Fitting a minibinder to an acidic patch on a response regulator receiver protein

How do you grip a surface made largely of carboxylates and exposed backbone? Water already serves those groups well, so a binder has to offer something at least as good. That is the problem posed by our site on the response regulator receiver protein of Thermosphaera aggregans.

Here is the target: MVGNNIIVVTVGKGWVSSLASSEKLLVYDMDSRKILAEIPSPGINIDVLEDLLDEYDASILVSTSIPEESILAIEEGGVKIHIVKPVKLEEFLENL

And here is our starting binder, 82 residues long: SKKFRYLNRFKAIIRKLLAAFLKARAEGEDVEKIEYEFLVQVQAAAEELFPLASKEEQKEMRRIRRLANHGAYKALEKALNQ

Modelled complex:
Amino acid sequence: MVGNNIIVVTVGKGWVSSLASSEKLLVYDMDSRKILAEIPSPGINIDVLEDLLDEYDASILVSTSIPEESILAIEEGGVKIHIVKPVKLEEFLENL
Amino acid sequence: SKKFRYLNRFKAIIRKLLAAFLKARAEGEDVEKIEYEFLVQVQAAAEELFPLASKEEQKEMRRIRRLANHGAYKALEKALNQ
Repeated sequence: MVGNNIIVVTVGKGWVSSLASSEKLLVYDMDSRKILAEIPSPGINIDVLEDLLDEYDASILVSTSIPEESILAIEEGGVKIHIVKPVKLEEFLENL
Repeated sequence: SKKFRYLNRFKAIIRKLLAAFLKARAEGEDVEKIEYEFLVQVQAAAEELFPLASKEEQKEMRRIRRLANHGAYKALEKALNQ
């Protein structure tokens, strides 16, 4: 991929979580393998979520589930959705 | 001066690049090679025009670039013709 390689992960209690129940968004740079930010999650507040994804120019949103009504808006912003099983955050980041 | 001058110039460039890519793909050229060439040219246009564009323009230009990077060509065509 040419350009930035930024992902956002929805996190709760140290695990990759659903969007709705997430406590934090983790902004992660896959090229440098560094956490750029940990932000209080907007949950299902899609307008705030879209603004945050654009602010970091995130290409991928990682979550265990995203409400169906939010998916269209997120994908229209050019963000790919990647759904994973619940997994400890450390384990998820190690396997990137 | 026009409100969306640099966004419109970016869209025009990307439209030409996408058309050339789709034609090359239809003619059976190596898809991985022509896709890489397309994305390099999209990035070059972004590097030229982003510094000149307003924050409002840059937001839409980032969205267009993300659609191109993901190979979402139908959504990309829609964004380019808005």

Every structure and outcome here comes from computer prediction, with no assay behind it.

On the target, D51, D54 and D57 supply negative charge, the stretch from E76 to G78 and the strand residue S59 offer backbone, and V2 provides a small hydrophobic spot. The binder faces them with its second and third helices. Each round makes its replacements in the current lead, our best design so far.

We begin with R to E at position 9: a better binder, by prediction. This position, in the binder's first helix, makes no lasting contact with the target before or after, so the contacts do not explain the gain. E9 is carried forward.

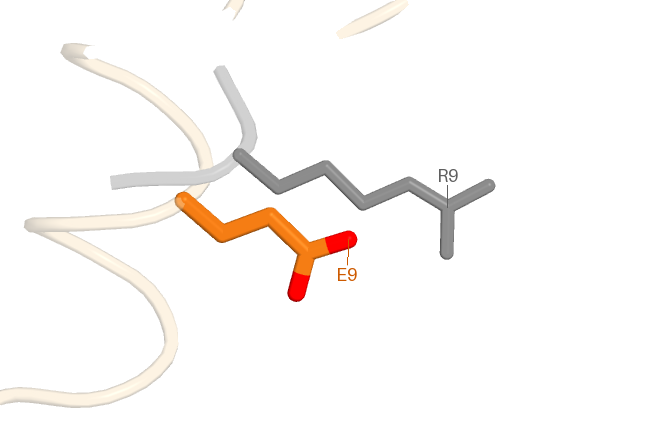
R to E at position 9, with no target residue near enough to draw; in close-ups the old side chain is gray, the new one orange and the target blue. The close-ups each come from a single predicted structure, whose polar contacts are dashed; a bond that most other predictions lack is treated as absent in the text.

For the variant with L to R at position 67, the modelled interface binds far worse. L67, in the third helix, rests against the target's G78, and with arginine no reliable complex emerges. A glycine surface probably suits a nonpolar neighbor better than a charge that needs solvating. We keep leucine.

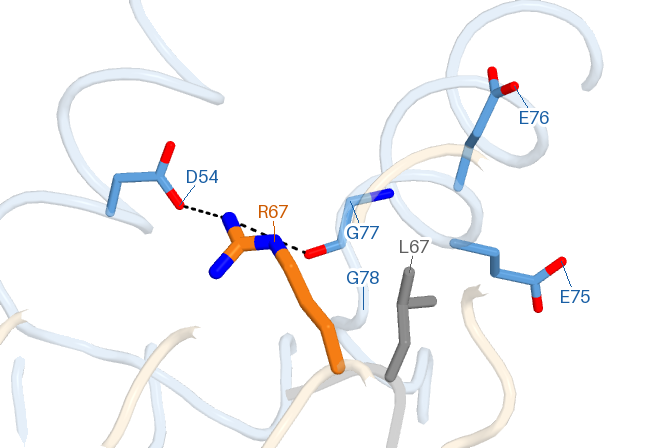
L to R at position 67, with target residues D54 and E75 to G78.

Round three is N to V at position 69, and modelling suggests that the binder retains its affinity. N69, also in the third helix, only grazes the target's V2, and valine finds no regular partner. There seems little to lose here, and the lead stands.

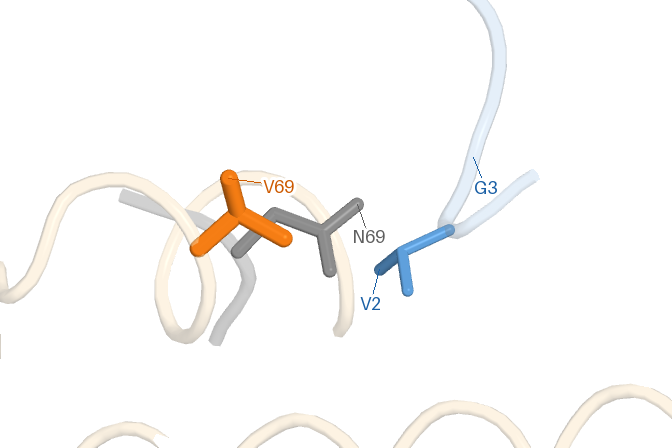
N to V at position 69, with target V2 and G3.

Replacing R with I at position 66 leaves the predicted hold on the target far looser. From the third helix, R66 forms salt bridges with the target's D54 and D57, hydrogen bonds to the backbone of G77 and lies against G78. Isoleucine has neither charge nor a side-chain donor, and the variant cannot be placed with confidence. Arginine stays.

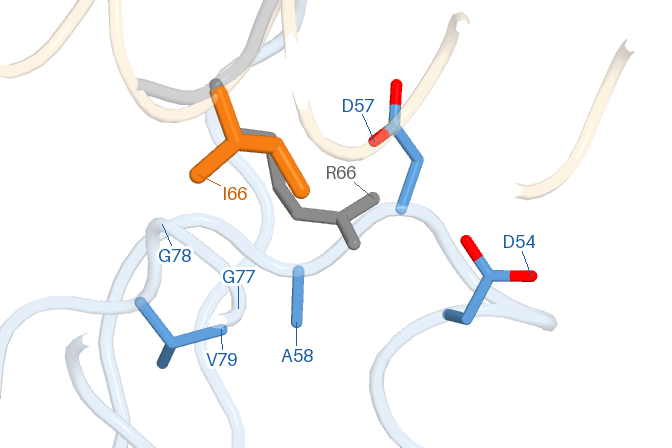
R to I at position 66, laid onto the earlier pose, with target D54, D57, G77 and G78.

The binder with R to Y at position 65 and N to Y at position 69 should bind about as avidly as the current lead. Position 65 trades a salt bridge with the target's D57 for contact with M1, while Y69 touches and hydrogen bonds to N4. The binder settles differently, bringing its F50 against M1 and its L67 against E76, but losing the salt bridges from K59 to D51 and from R62 to D54. Gains and losses appear to cancel, and neither replacement is kept.

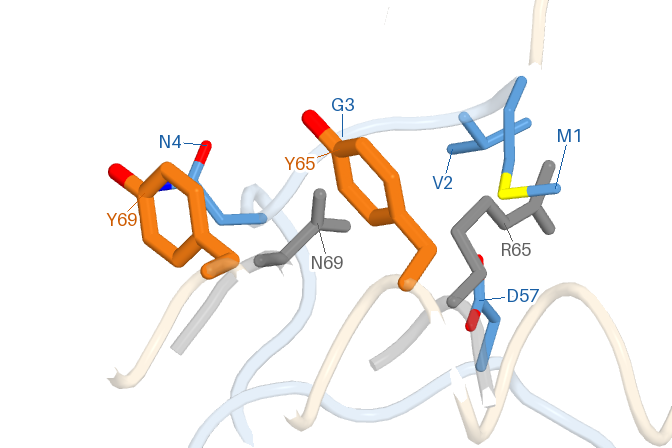
R to Y at position 65 and N to Y at position 69, with target M1 to N4 and D57.

Next, R to Q at position 66 together with K to I at position 78: a far worse binder, as computed. The binder's K78, in the fourth helix, only brushes the target's E76, whereas R66 engages the aspartates. No dependable arrangement is found. We might suspect position 66, but this round cannot separate the two, and we discard both.

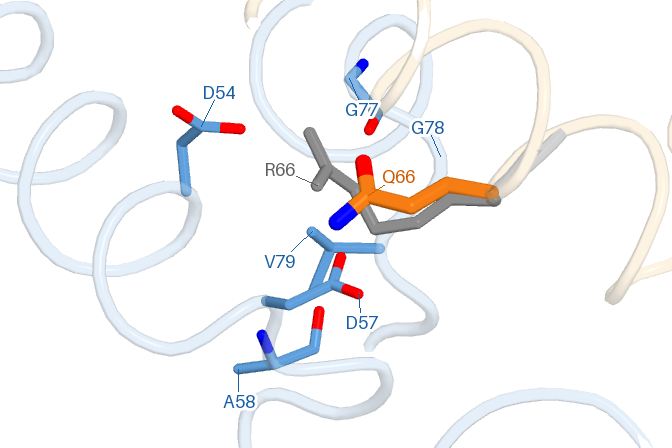
R to Q at position 66, laid onto the earlier pose, with target D54, D57, G77 and G78.

With R to S at position 66, the interface is predicted to bind far worse. Serine is polar, but presumably too short to span the target's aspartates and G77 backbone, and it is uncharged. The complex becomes uncertain, so the lead is unchanged.

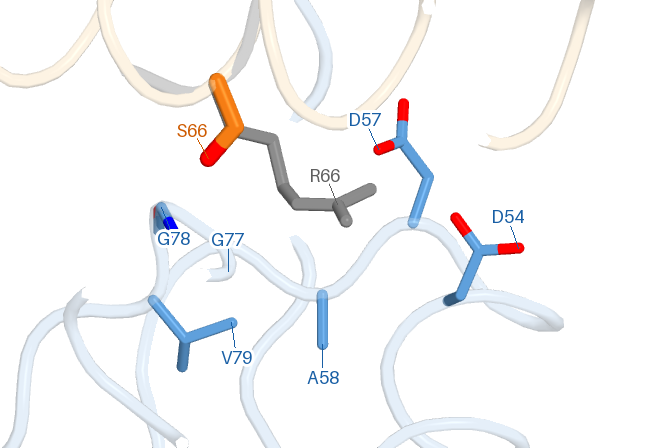
R to S at position 66, laid onto the earlier pose, with target D54, D57, G77 and G78.

Upon R to Q at position 66 alone, modelling suggests that the binder loses much of its affinity. Glutamine can donate hydrogen bonds but cannot form salt bridges, and no convincing complex appears. This replacement is therefore enough to account for round six, and we drop it.

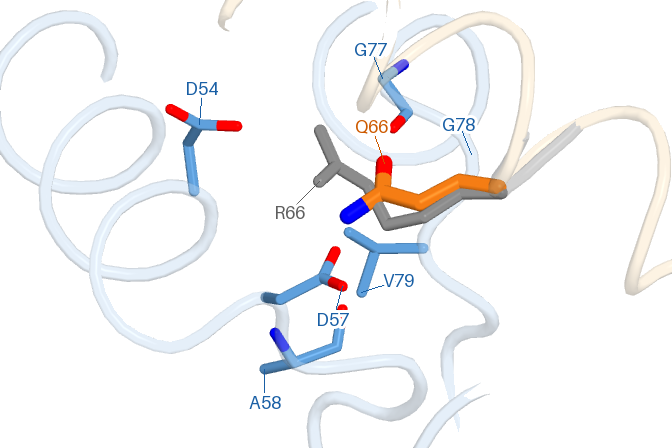
R to Q at position 66 alone, laid onto the earlier pose, with target D54, D57, G77 and G78.

Combining N to Y at position 69 with H to E at position 70 leaves the predicted hold looser. Y69 lies against the target's V2 and G3. H70, in the third helix, hydrogen bonds to the backbone of S59 and G78, but E70 keeps only the contact with K80. A carboxylate cannot donate to backbone carbonyls, which may explain the loss, though the glutamate is not tested alone. Neither goes forward.

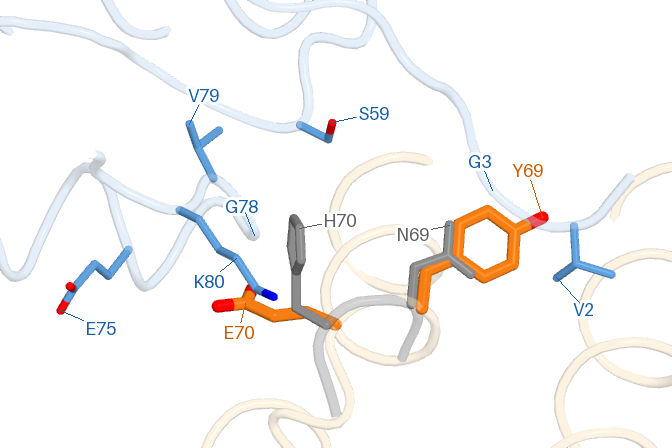
N to Y at position 69 and H to E at position 70, with target V2, G3, S59, G78 and K80.

The binder with V to F at position 40 should bind as avidly as the current lead. V40, in the second helix, sits at the very edge of the target's V2, and the larger ring makes no persistent contact. The bulk seems to go unused, so valine remains.

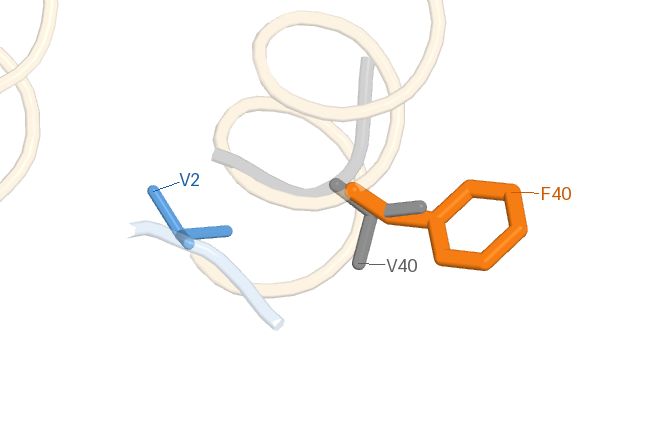
V to F at position 40, with target V2.

Now R to D at position 63: a far worse binder, in the prediction. R63, in the third helix, hydrogen bonds to the backbone of the target's E76 and covers G77. With aspartate, no trustworthy complex forms, plausibly because a long donor has given way to a short acid facing an acidic surface. We keep arginine.

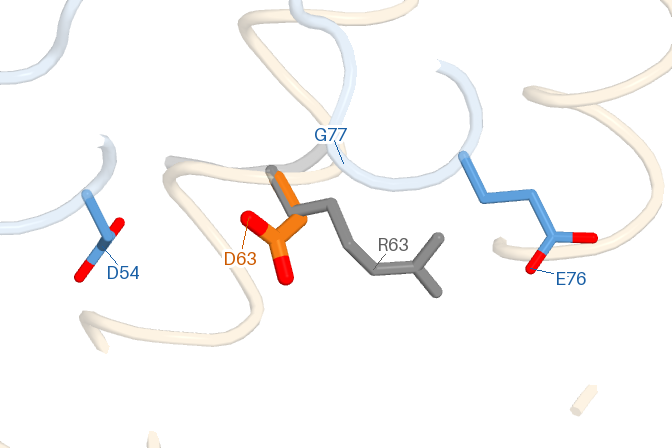
R to D at position 63, laid onto the earlier pose, with target D54, E76 and G77.

For R to Q at position 62, the computed interface binds worse. R62, on the same helix, forms a salt bridge with the target's D54 and leans on D57. Glutamine hydrogen bonds to D57, and the binder's F50 reaches V2, but that bridge disappears along with the one from K59 to D51. The neutral contacts apparently fall short of the charged ones, and the lead stands.

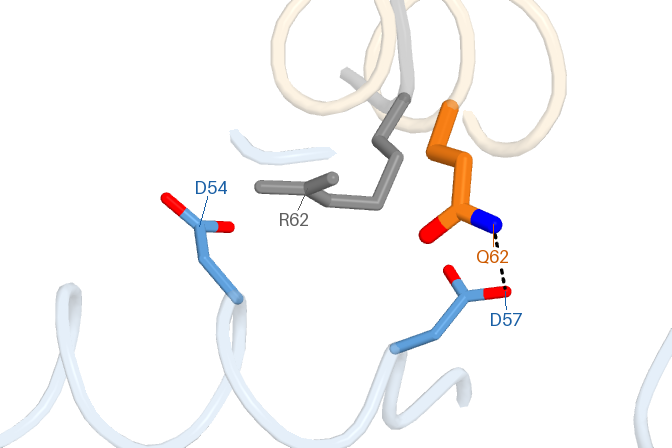
R to Q at position 62, with target D54 and D57.

Modelling suggests that, upon N to R at position 69, the binder retains its affinity. Where asparagine skims the target's V2, arginine touches G3 and forms a salt bridge with D57. Why no gain? Perhaps D57 is already well served by the binder's R65 and R66. We leave this replacement behind.

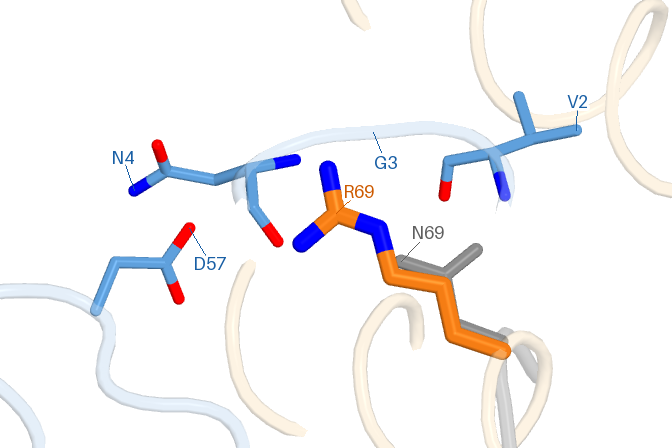
N to R at position 69, with target V2, G3, N4 and D57.

Making R to L at position 62 and R to K at position 66 leaves the modelled hold far looser. Both arginines pair with the target's D54, and without them the binder's placement is unresolved. Leucine removes a charge, while lysine keeps one but lacks the broad, flat array of donors in arginine. We cannot apportion the loss, and neither is kept.

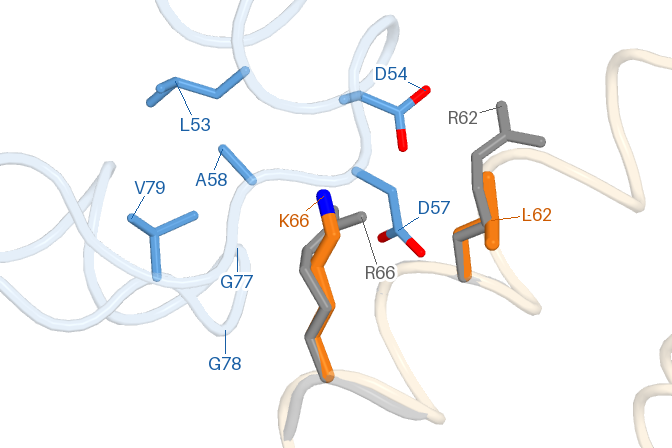
R to L at position 62 and R to K at position 66, laid onto the earlier pose, with target D54, D57, G77 and G78.

The binder with L to F at position 67 should bind more avidly than the current lead. Like leucine, phenylalanine rests on the target's G78, and the binder's N69 now settles against V2. Glycine leaves its backbone uncovered, so a flat, nonpolar ring may fit there especially well. F67 joins E9 in the lead.

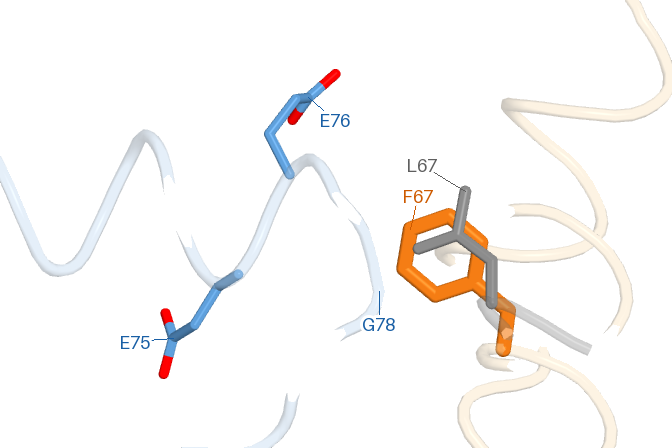
L to F at position 67, with target E75, E76 and G78.

Then R to Y at position 66: a far worse predicted binder. Tyrosine offers size and a hydroxyl, but no positive charge for the target's D54 and D57, and that seems insufficient. No credible complex results, and arginine stays.

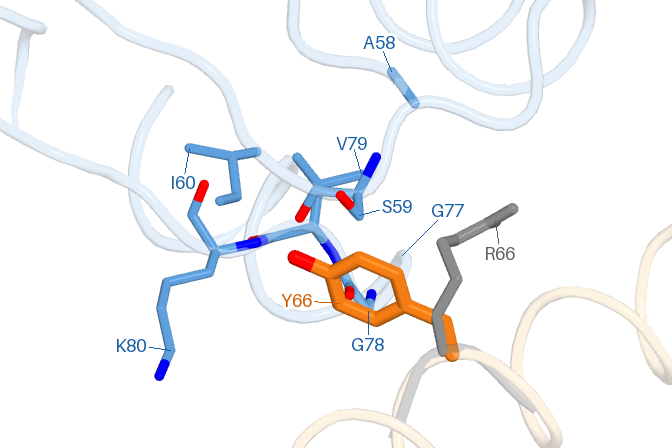
R to Y at position 66, laid onto the earlier pose, with target A58 to I60 and G77 to K80.

With R to Q at position 66, this time alongside F67, the modelled interface binds far worse. Again the binder finds no well-defined position. The neighboring ring evidently cannot make up for arginine's bonds to the target's aspartates and backbone, so the lead is unchanged.

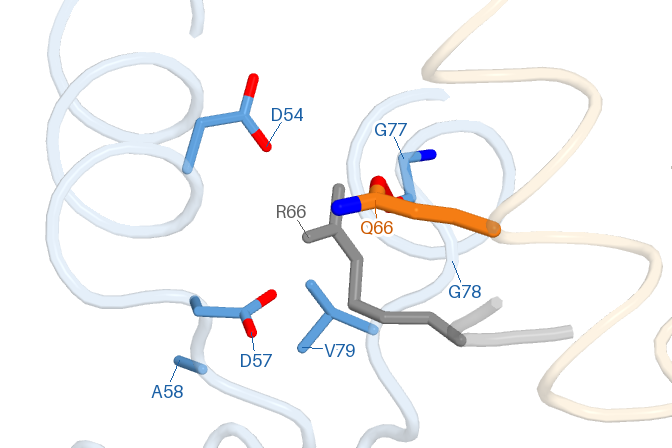
R to Q at position 66, with target D54, D57, G77 and G78.

Upon N to V at position 69 and H to N at position 70, modelling suggests that the binder gains affinity. In the current lead, N69 touches the target's M1 and V2 and hydrogen bonds to the V2 backbone; valine only skims that region. H70 by now bonds to the backbone of S59 alone, whereas N70 reaches that of G78 too, still touching K80. The binder's Y36 and V40 close onto V2, although K59 loses its salt bridge with D51. The amide may be a better-placed donor, but valine's earlier neutral result comes from a different lead, so the credit stays with the pair. We keep both.

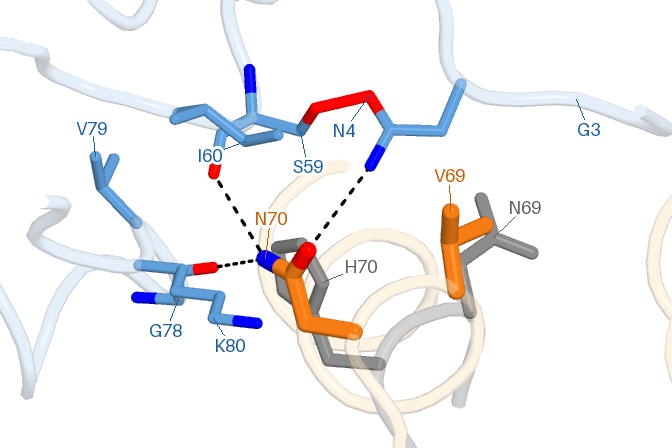
N to V at position 69 and H to N at position 70, with target G3, N4, S59, G78 and K80.

That gives our best design overall, carrying E9, F67, V69 and N70. Its interface is modelled with confidence, and it is predicted to bind far better than the starting design.

Here is its sequence: SKKFRYLNEFKAIIRKLLAAFLKARAEGEDVEKIEYEFLVQVQAAAEELFPLASKEEQKEMRRIRRFAVNGAYKALEKALNQ

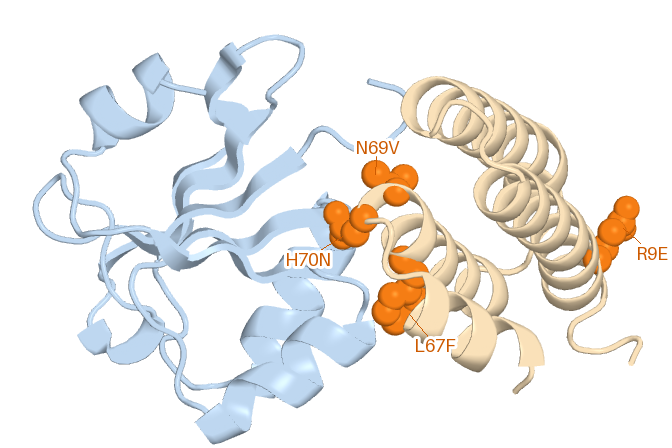
The final complex, with the target pale blue, the binder pale orange and side chains that differ from the start as orange spheres.

So what does this target want? The predictions favor arginine at binder position 66 above all, engaging the target's D54, D57 and G77 backbone, supported by R62 at D54 and R63 at the E76 backbone. They favor a nonpolar side chain over G78 at position 67, with phenylalanine the best tried, and a neutral donor such as asparagine at 70 for the S59 and G78 backbone. The binder's Y36, L39, V40 and Q43 surround the target's V2. R65 pairs with D57 but seems more negotiable, position 69 tolerates varied chemistry, and E9 helps for reasons the contacts do not reveal. The predictions warn against giving up arginine at 62 or 66, putting arginine at 67, or placing an acid at 63 and probably at 70.